The target is a nuclear transport factor 2 family protein from Mycobacteriales, possibly a single domain of it: MGTQGAASGRHPFQCAIEAKDFDALARSLREDVVFYAPIRFQPFQGPDQALGAMALAAPAFAFQPGFRYTRSFRGGQSLALFFEAQLQGKSLEGVDLLVVDDQDKVAELRVMMRPFTALCDLVSVTGAMLESARSSPSEPREASKVALFRASQGEMFTSLSNRRSQLLEVVD

The starting design is a 72-residue minibinder: DSSIIFEELKAAVKQLARSKNEEELKKNYPKAREILKEALKKNPGVSETKIRVVLAAFDIIYETYLESFKQQ

Predicted complex (target, then binder):
């Protein structure tokens, strides 16, 4: 009974995150890496953008004392690194999905997280940084990118909810 | 170290946050960016990689502000 990736141990990306070491993290990434963050659809291109985005998010949970990688799975050039963490004292879990090249450099990073409230909290923490830096309490608030993202998701959700209600009404 | 990097980033972001429109934002951005870069360089524990990472984080924030003004 062979085990896929059984002897791989910890990928350099994983080690760098655990060590909070941006130099090691940078060395683990391909020059053309693509990073799909959990709260933004559009990816970050290249190591500087990917690392910058991680630096904005990492203090919220990845660099907190409760963060740890748990299980890992590898199939070919795909690697899944499951993790547990806390954000503002609430438990969360997720997965770093890596595609690596022949030199084991990360070509693609995709991060998924649960529960839904953890994603909301991550949006709030990153958005609060942007919102608090943007306006004083006395100024009328303009929509931030985070608020616009929430509004677009809320509008879509409301639209689906309205269609469901119409369908139920018709059937009755 | 980690805390000094994020304190310098927050200070630079505050300079962007004073912008009331797209024109002011574009004017403030290169000034705030240069000040941030120089402040990070003065800290001996901050590697060149960390400087580039923090500047990239600042640029992401700048683009977020820029997009918010364009959608008004």
């Amino acid at each position: 009974m062979g085990t896929q990736g059984a002897a791989s141990g910890r990928h350099p990306f994983q080690c760098a995150i655990e060590a909070k070491d941006f130099d090691a993290l940078a060395r683990s990434l391909r020059e053309d890496v693509v990073f799909y963050a959990p709260i933004r659809f559009q990816p970050f291109q290249g190591p500087d953008q990917a690392l910058g985005a991680m630096a904005l998010a990492a203090p919220a949970f990845a660099f907190q004392p409760g963060f740890r990688y748990t299980r890992s799975f590898r199939g070919g050039q795909s690697l899944a690194l499951f993790f547990e963490a806390q954000l503002q004292g609430k438990s969360l879990e997720g997965v770093d999905l890596l595609v690596v090249d022949d030199q084991d450099k990360v070509a693609e990073l995709r991060v998924m997280m649960r529960p839904f409230t953890a994603l909301c909290d991550l949006v709030s923490v990153t958005g609060a940084m942007l919102e608090s830096a943007r306006s004083s309490p006395s100024e009328p608030r303009e929509a931030s990118k985070v608020a616009l993202f929430r509004a677009s998701q809320g509008e879509m959700f409301t639209s689906l909810s309205n269609r469901r209600s119409q369908l139920l009404e018709v059937v009755d | 170290d980690s805390s000094i990097i994020f304190e310098e980033l927050k200070a630079a972001v505050k300079q962007l946050a004073r912008s009331k429109n797209e024109e002011e934002l574009k004017k403030n951005y290169p000034k705030a960016r240069e000040i941030l870069k120089e402040a990070l360089k003065k800290n001996p524990g901050v590697s060149e990689t960390k400087i580039r990472v923090v500047l990239a984080a600042f640029d992401i924030i700048y683009e977020t502000y820029l997009e918010s003004f364009k959608q008004q």

The site is largely helical, with a nonpolar surface that includes target Phe22, Leu51, Gly52, Ala55, Leu56 and Leu130, along with the acidic Asp23 and Asp48. The binder meets it with helix 1, helix 3 and the loop leading into helix 3. All structures and effects on binding here are computed, not measured. Each step modifies the reference, the best design so far, and is compared with it.

## Step 1: Positions 61 and 65

On binder helix 3, Ile61 lies against target Leu56 and Leu130, while Tyr65 hydrogen-bonds to the backbone of target Leu130 and contacts Arg134. What do Ile61Thr and Tyr65Phe do together?

Result: The calculation strongly disfavors the pair and finds no reliable placement for the binder. Lost nonpolar contact or the missing tyrosine hydroxyl could contribute, but their effects cannot be separated.

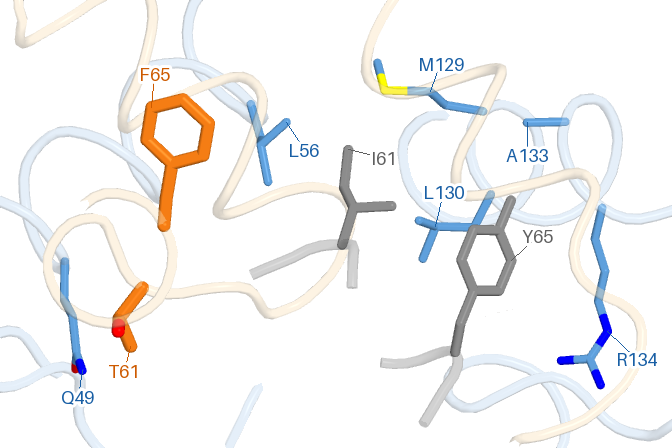
Ile61Thr and Tyr65Phe are overlaid on the reference pose, with old side chains gray, new ones orange and target residues, including Leu56, Leu130 and Arg134, blue. These views use one predicted model apiece and draw its polar contacts as dashes; the text counts only contacts that most of the models share.

## Step 2: Positions 57 and 69

Binder Ala57 rests on target Gly52 and Leu56, while Phe69, farther along helix 3, has no consistent partner. How do Ala57Lys and Phe69Tyr fare?

Result: The variant comes out far behind in the prediction, with its binding position uncertain. A long, charged lysine probably fits poorly where a methyl group meets the target helix, though Phe69Tyr may contribute.

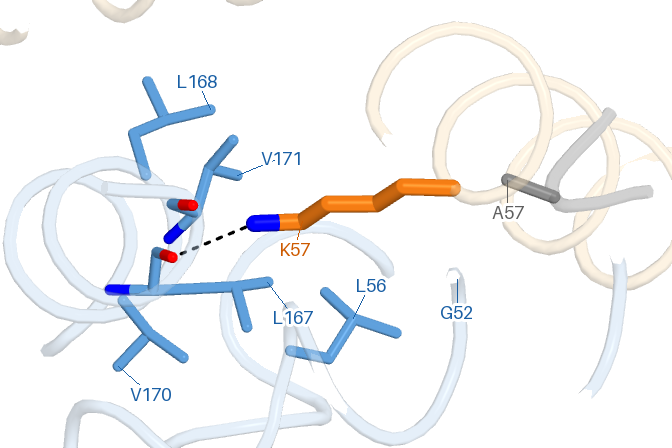
Ala57Lys is shown with target Gly52 and Leu56.

## Step 3: Positions 2 and 64

Ser2 on binder helix 1 makes no lasting contact, and Thr64 on helix 3 touches target Leu130. What follows from Ser2Thr with Thr64Ala?

Result: The pair is favored by the calculation and becomes the reference. The binder shifts, Thr2 grazes target Lys20, and Ala64 has no regular partner. These contacts do not explain the gain, and neither replacement can be credited alone.

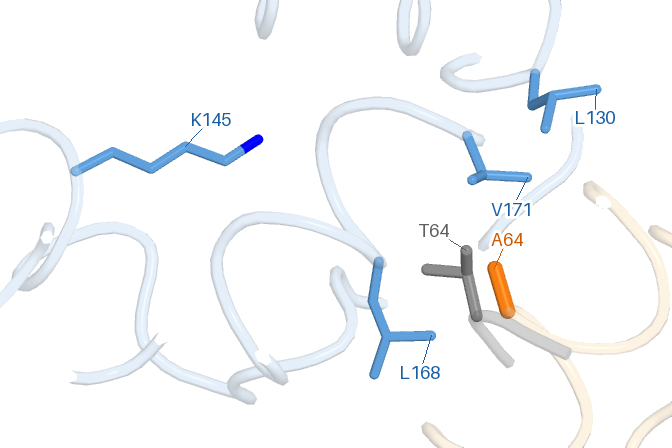
Thr64Ala appears with target Leu130 and Lys145.

## Step 4: Positions 9 and 68

Binder Leu9, on helix 1, just reaches target Leu56, and Ser68, on helix 3, brushes target Arg134. What is the effect of Leu9Asn and Ser68Phe?

Result: They are predicted to weaken binding and are dropped. Asn9 still grazes target Leu56 and Phe68 meets target Ala147, but the binder moves and its Val13 loses target Met129. That loss, or asparagine's poor helix-forming tendency, may outweigh the new contact.

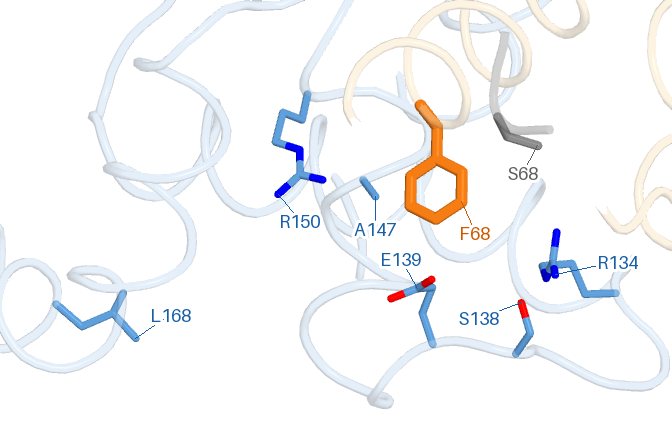
Ser68Phe is drawn with target Arg134 and Ala147.

## Step 5: Positions 50 and 68

On binder helix 3, Lys50 forms a salt bridge with target Asp23, and Ser68 lightly touches target Arg134. How does Lys50Leu with Ser68Ala compare?

Result: It comes out behind in the prediction. In an altered pose, binder Leu50, Ala68 and Ala17 gain contact with target Phe22, Leu148 and Arg134, respectively. The added packing may fail to repay the lost salt bridge, although Lys50Leu is not tested alone.

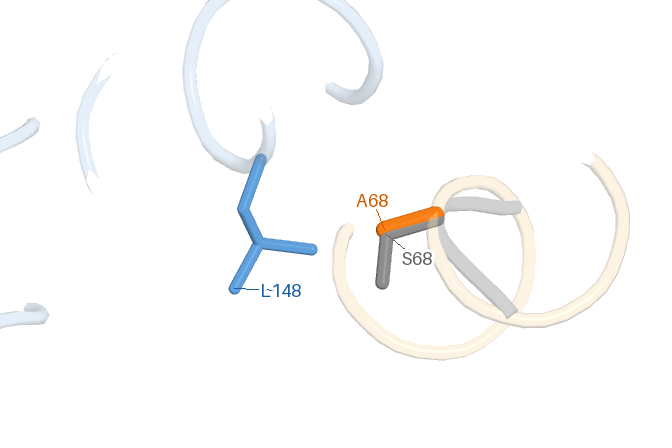
Ser68Ala is shown with target Leu148, the old binder overlaid on the new pose.

## Step 6: Positions 17 and 52

Ala17 on binder helix 1 touches target Ala133. Arg52 on helix 3 lies against target Asp48 and forms a salt bridge with it. What happens with Ala17Met and Arg52Lys?

Result: The calculation disfavors them. Met17 reaches target Leu130 and Arg134, but Lys52 only skims target Asp48, and binder Tyr65 loses its packing against Leu130 as the pose changes. Lysine may not reproduce arginine's pairing geometry despite its charge, or methionine's bulk may displace the binder.

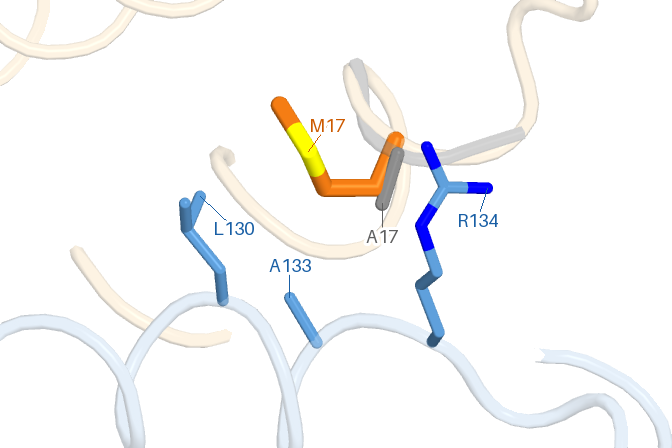
Ala17Met appears with target Leu130, Ala133 and Arg134, the old binder overlaid on the new pose.

## Step 7: Position 67

Glu67 on binder helix 3 has no persistent contact with the target. What does Glu67Leu do?

Result: Predicted binding is about unchanged, and the reference stays. The pose shifts, but leucine also finds no partner, which probably explains why exchanging a charge for a nonpolar group matters so little.

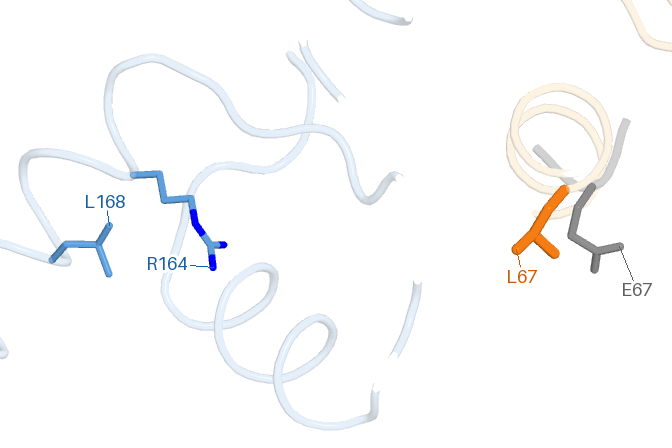
Glu67Leu is drawn with target Arg164 and Leu168.

## Step 8: Position 56

Ala56 on binder helix 3 sits against target Asp48. How does Ala56Glu fare?

Result: It is predicted to weaken binding greatly, and no dependable bound arrangement emerges. Glutamate probably crowds this close approach while bringing a negative charge up to the target's aspartate.

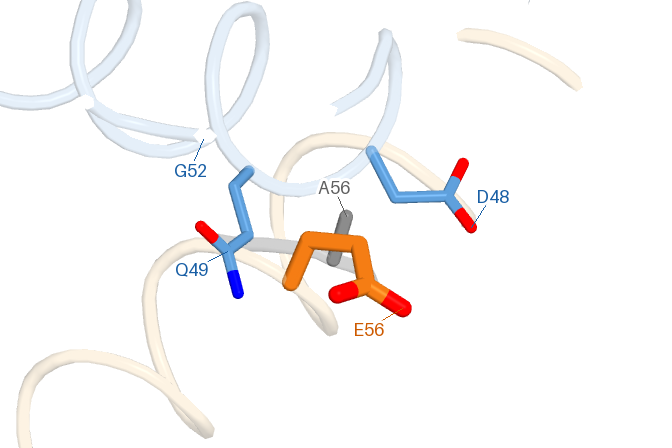
Ala56Glu is shown with target Asp48, Gln49 and Gly52.

## Step 9: Position 61

In the reference, binder Ile61 contacts target Leu56 from helix 3. What comes of Ile61Ala?

Result: The variant comes out ahead in the prediction and becomes the reference. The binder resettles, with Ala61 against target Met129 and binder Phe6 gaining target Phe22 and Phe63. The smaller side chain seems to allow a pose that improves packing elsewhere, on helix 1.

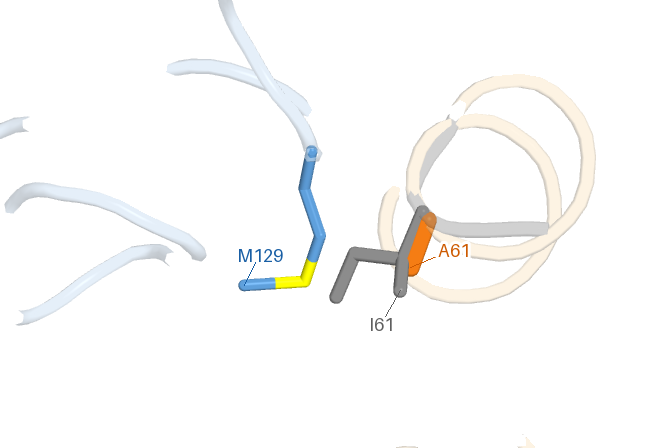
Ile61Ala appears with target Met129, the old binder overlaid on the new pose.

## Step 10: Position 47

Ser47, in the binder loop before helix 3, hydrogen-bonds to target Asp23. What is the effect of Ser47Met?

Result: The replacement is heavily disfavored by the calculation, which cannot place the binder with confidence. The likely reason is that methionine adds bulk beside the carboxylate and has no hydroxyl to bond with it.

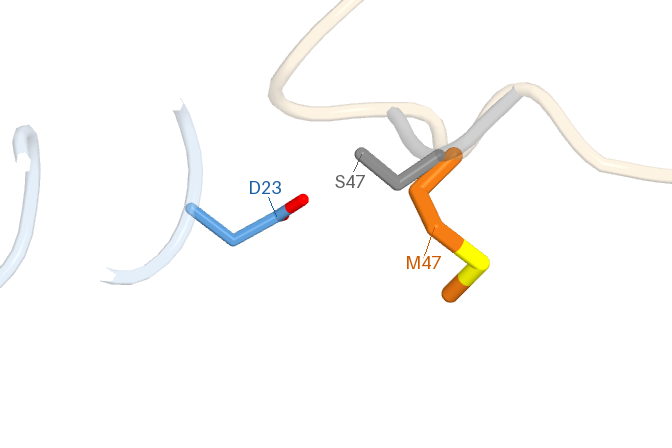
Ser47Met is overlaid on the reference pose beside target Asp23.

## Step 11: Positions 57 and 61

On binder helix 3, Ala57 lies against target Gly52 and Leu56, and Ala61 against target Met129. How do Ala57Gly and Ala61Val compare with the reference?

Result: Together they fall behind in the prediction. Gly57 keeps only faint contact with the same partners, while Val61 meets target Leu56, as isoleucine did. Glycine may loosen both packing and helix, and valine may undo the benefit of a small residue at 61.

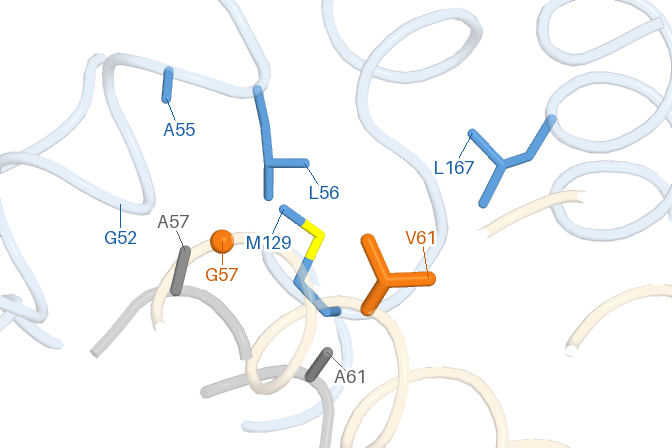
Ala57Gly and Ala61Val are drawn with target Gly52, Leu56 and Met129.

## Step 12: Position 49

Thr49, early in binder helix 3, touches target Asp23 and hydrogen-bonds to it. What does Thr49Tyr do?

Result: Much weaker binding is predicted. Tyr49 lies against target Ala26 and Leu51 instead, and the binder moves, breaking its Ser47 bond to Asp23 and its Ile5 contact with target Phe22. Tyrosine retains a hydroxyl but probably holds it too far out to stand in for threonine.

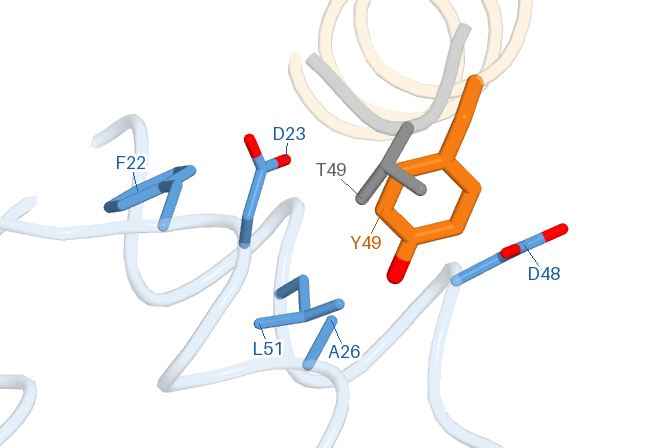
Thr49Tyr is shown with target Phe22, Asp23, Ala26 and Leu51.

## Step 13: Position 65

In the current reference, Tyr65 on binder helix 3 has no stable target partner. What follows from Tyr65Ile?

Result: The designs come out about level in the prediction, so tyrosine stays. Ile65 contacts target Leu130, but this apparently adds too little to matter.

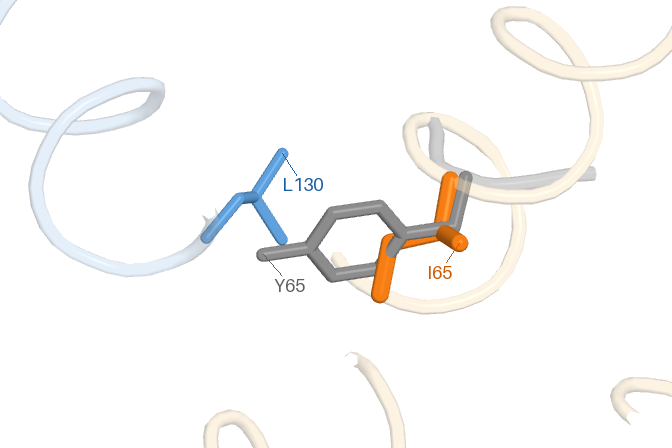
Tyr65Ile appears with target Leu130, the old binder overlaid on the new pose.

## Step 14: Positions 53 and 64

On binder helix 3, Val53 nestles against target Phe22 and Leu51, and Ala64 now touches target Met129. How do Val53Arg and Ala64Leu fare?

Result: They land far behind in the prediction, without a trustworthy pose. Forcing a long, charged arginine onto a nonpolar patch is a plausible cause, though the larger residue at 64 could also interfere.

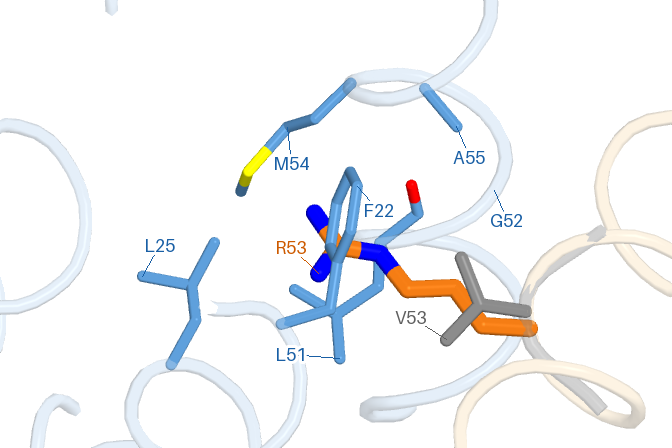
Val53Arg is overlaid on the reference pose with target Phe22, Leu25 and Leu51.

## Step 15: Positions 6 and 64

Phe6 on binder helix 1 contacts target Phe22, Ala55, Pro59 and Phe63, while binder Ala64 meets target Met129. What happens with Phe6Glu and Ala64Asp?

Result: The calculation sharply disfavors the pair and leaves the binding geometry unresolved. Both replacements bring carboxylates to nonpolar surfaces, where shedding water is probably costly, and either could be responsible.

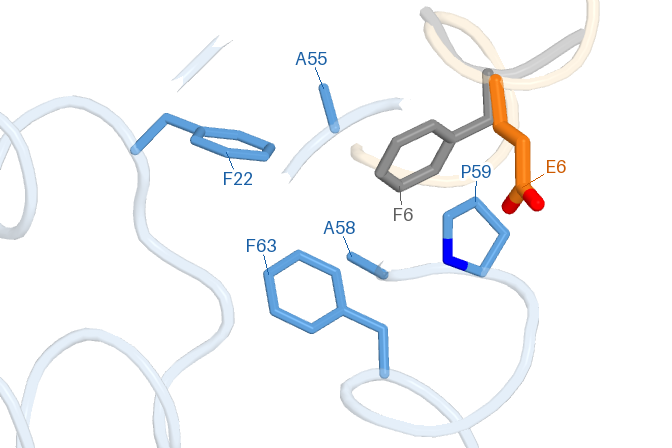
Phe6Glu is overlaid on the reference pose with target Phe22, Ala55, Pro59 and Phe63.

## Step 16: Positions 61 and 67

On binder helix 3, Ala61 contacts target Met129, and Glu67 now rests on target Ser132. What do Ala61Ser and Glu67Tyr do?

Result: The calculation has no clear preference, and the reference is retained. In a shifted pose, Ser61 grazes target Leu56 and Ala128, while Tyr67 brushes target Leu130, Glu131 and Arg134. A small polar residue seems tolerable at 61, at least in this pairing.

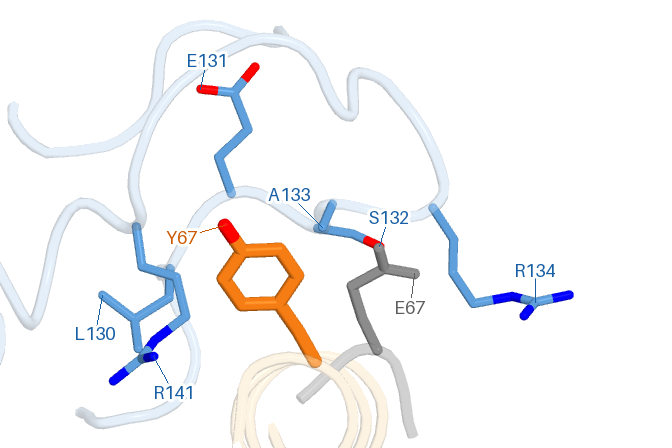
Glu67Tyr is drawn with target Leu130, Glu131, Ser132 and Arg134.

## Step 17: Position 6

The ring of binder Phe6 sits among target Phe22, Ala55, Pro59 and Phe63. What is the effect of Phe6Leu?

Result: It is predicted to strengthen binding and is carried forward. Leu6 keeps target Ala55 and Phe63, while binder Thr2 gains contact with target Phe22. Leucine may preserve the nonpolar match while leaving room for the start of helix 1 to settle.

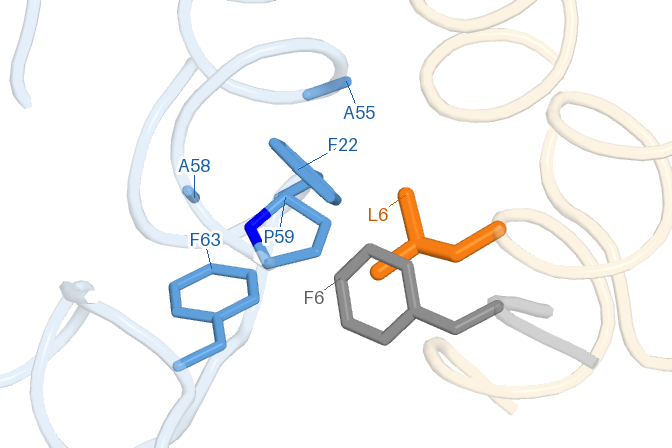
Phe6Leu is shown with target Phe22, Ala55, Pro59 and Phe63.

## What this target wants

The best design combines Ser2Thr, Phe6Leu, Ile61Ala and Thr64Ala. It comes out far ahead of the start in the prediction, with a confidently modelled interface.

Its sequence is: DTSIILEELKAAVKQLARSKNEEELKKNYPKAREILKEALKKNPGVSETKIRVVLAAFDIAYEAYLESFKQQ

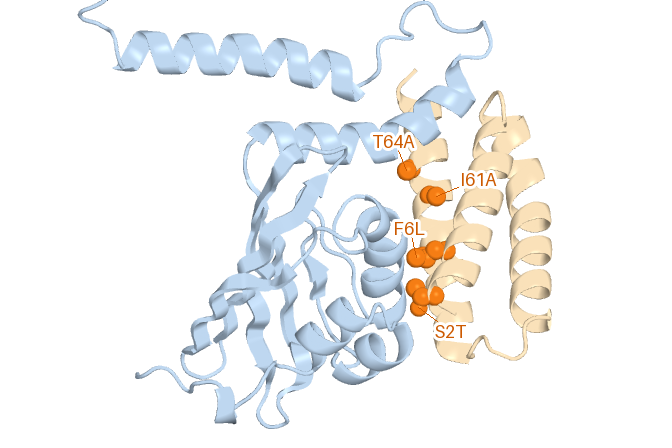
The final complex shows the target in pale blue and the binder in pale orange, with side chains that differ from the start as orange spheres.

The predictions favor a nonpolar face on binder helix 3, with Val53 against target Phe22 and Leu51, Ala57 against target Gly52 and Leu56, and Ile60 across target Phe44, Gly52, Ala53 and Leu56. Alanine suits binder positions 56, 57 and 61, and possibly 64, where it arrives only alongside Ser2Thr. On helix 1, leucine is preferred to phenylalanine at 6, and Thr2 touches target Phe22 and Phe63 while hydrogen-bonding to the backbone of target Lys20.

They also favor keeping partners for the target's acids: short hydroxyl side chains at binder 47 and 49 and lysine at 50 for Asp23, and arginine at 52 for Asp48. Binder positions 65 and 67 appear more tolerant.

The clearest things to avoid, by these predictions, are glutamate at binder position 56 and bulky replacements at 47 or 49. Paired replacements also argue, less directly, against charges at 6, 53, 57 and 64, and against glycine at 57.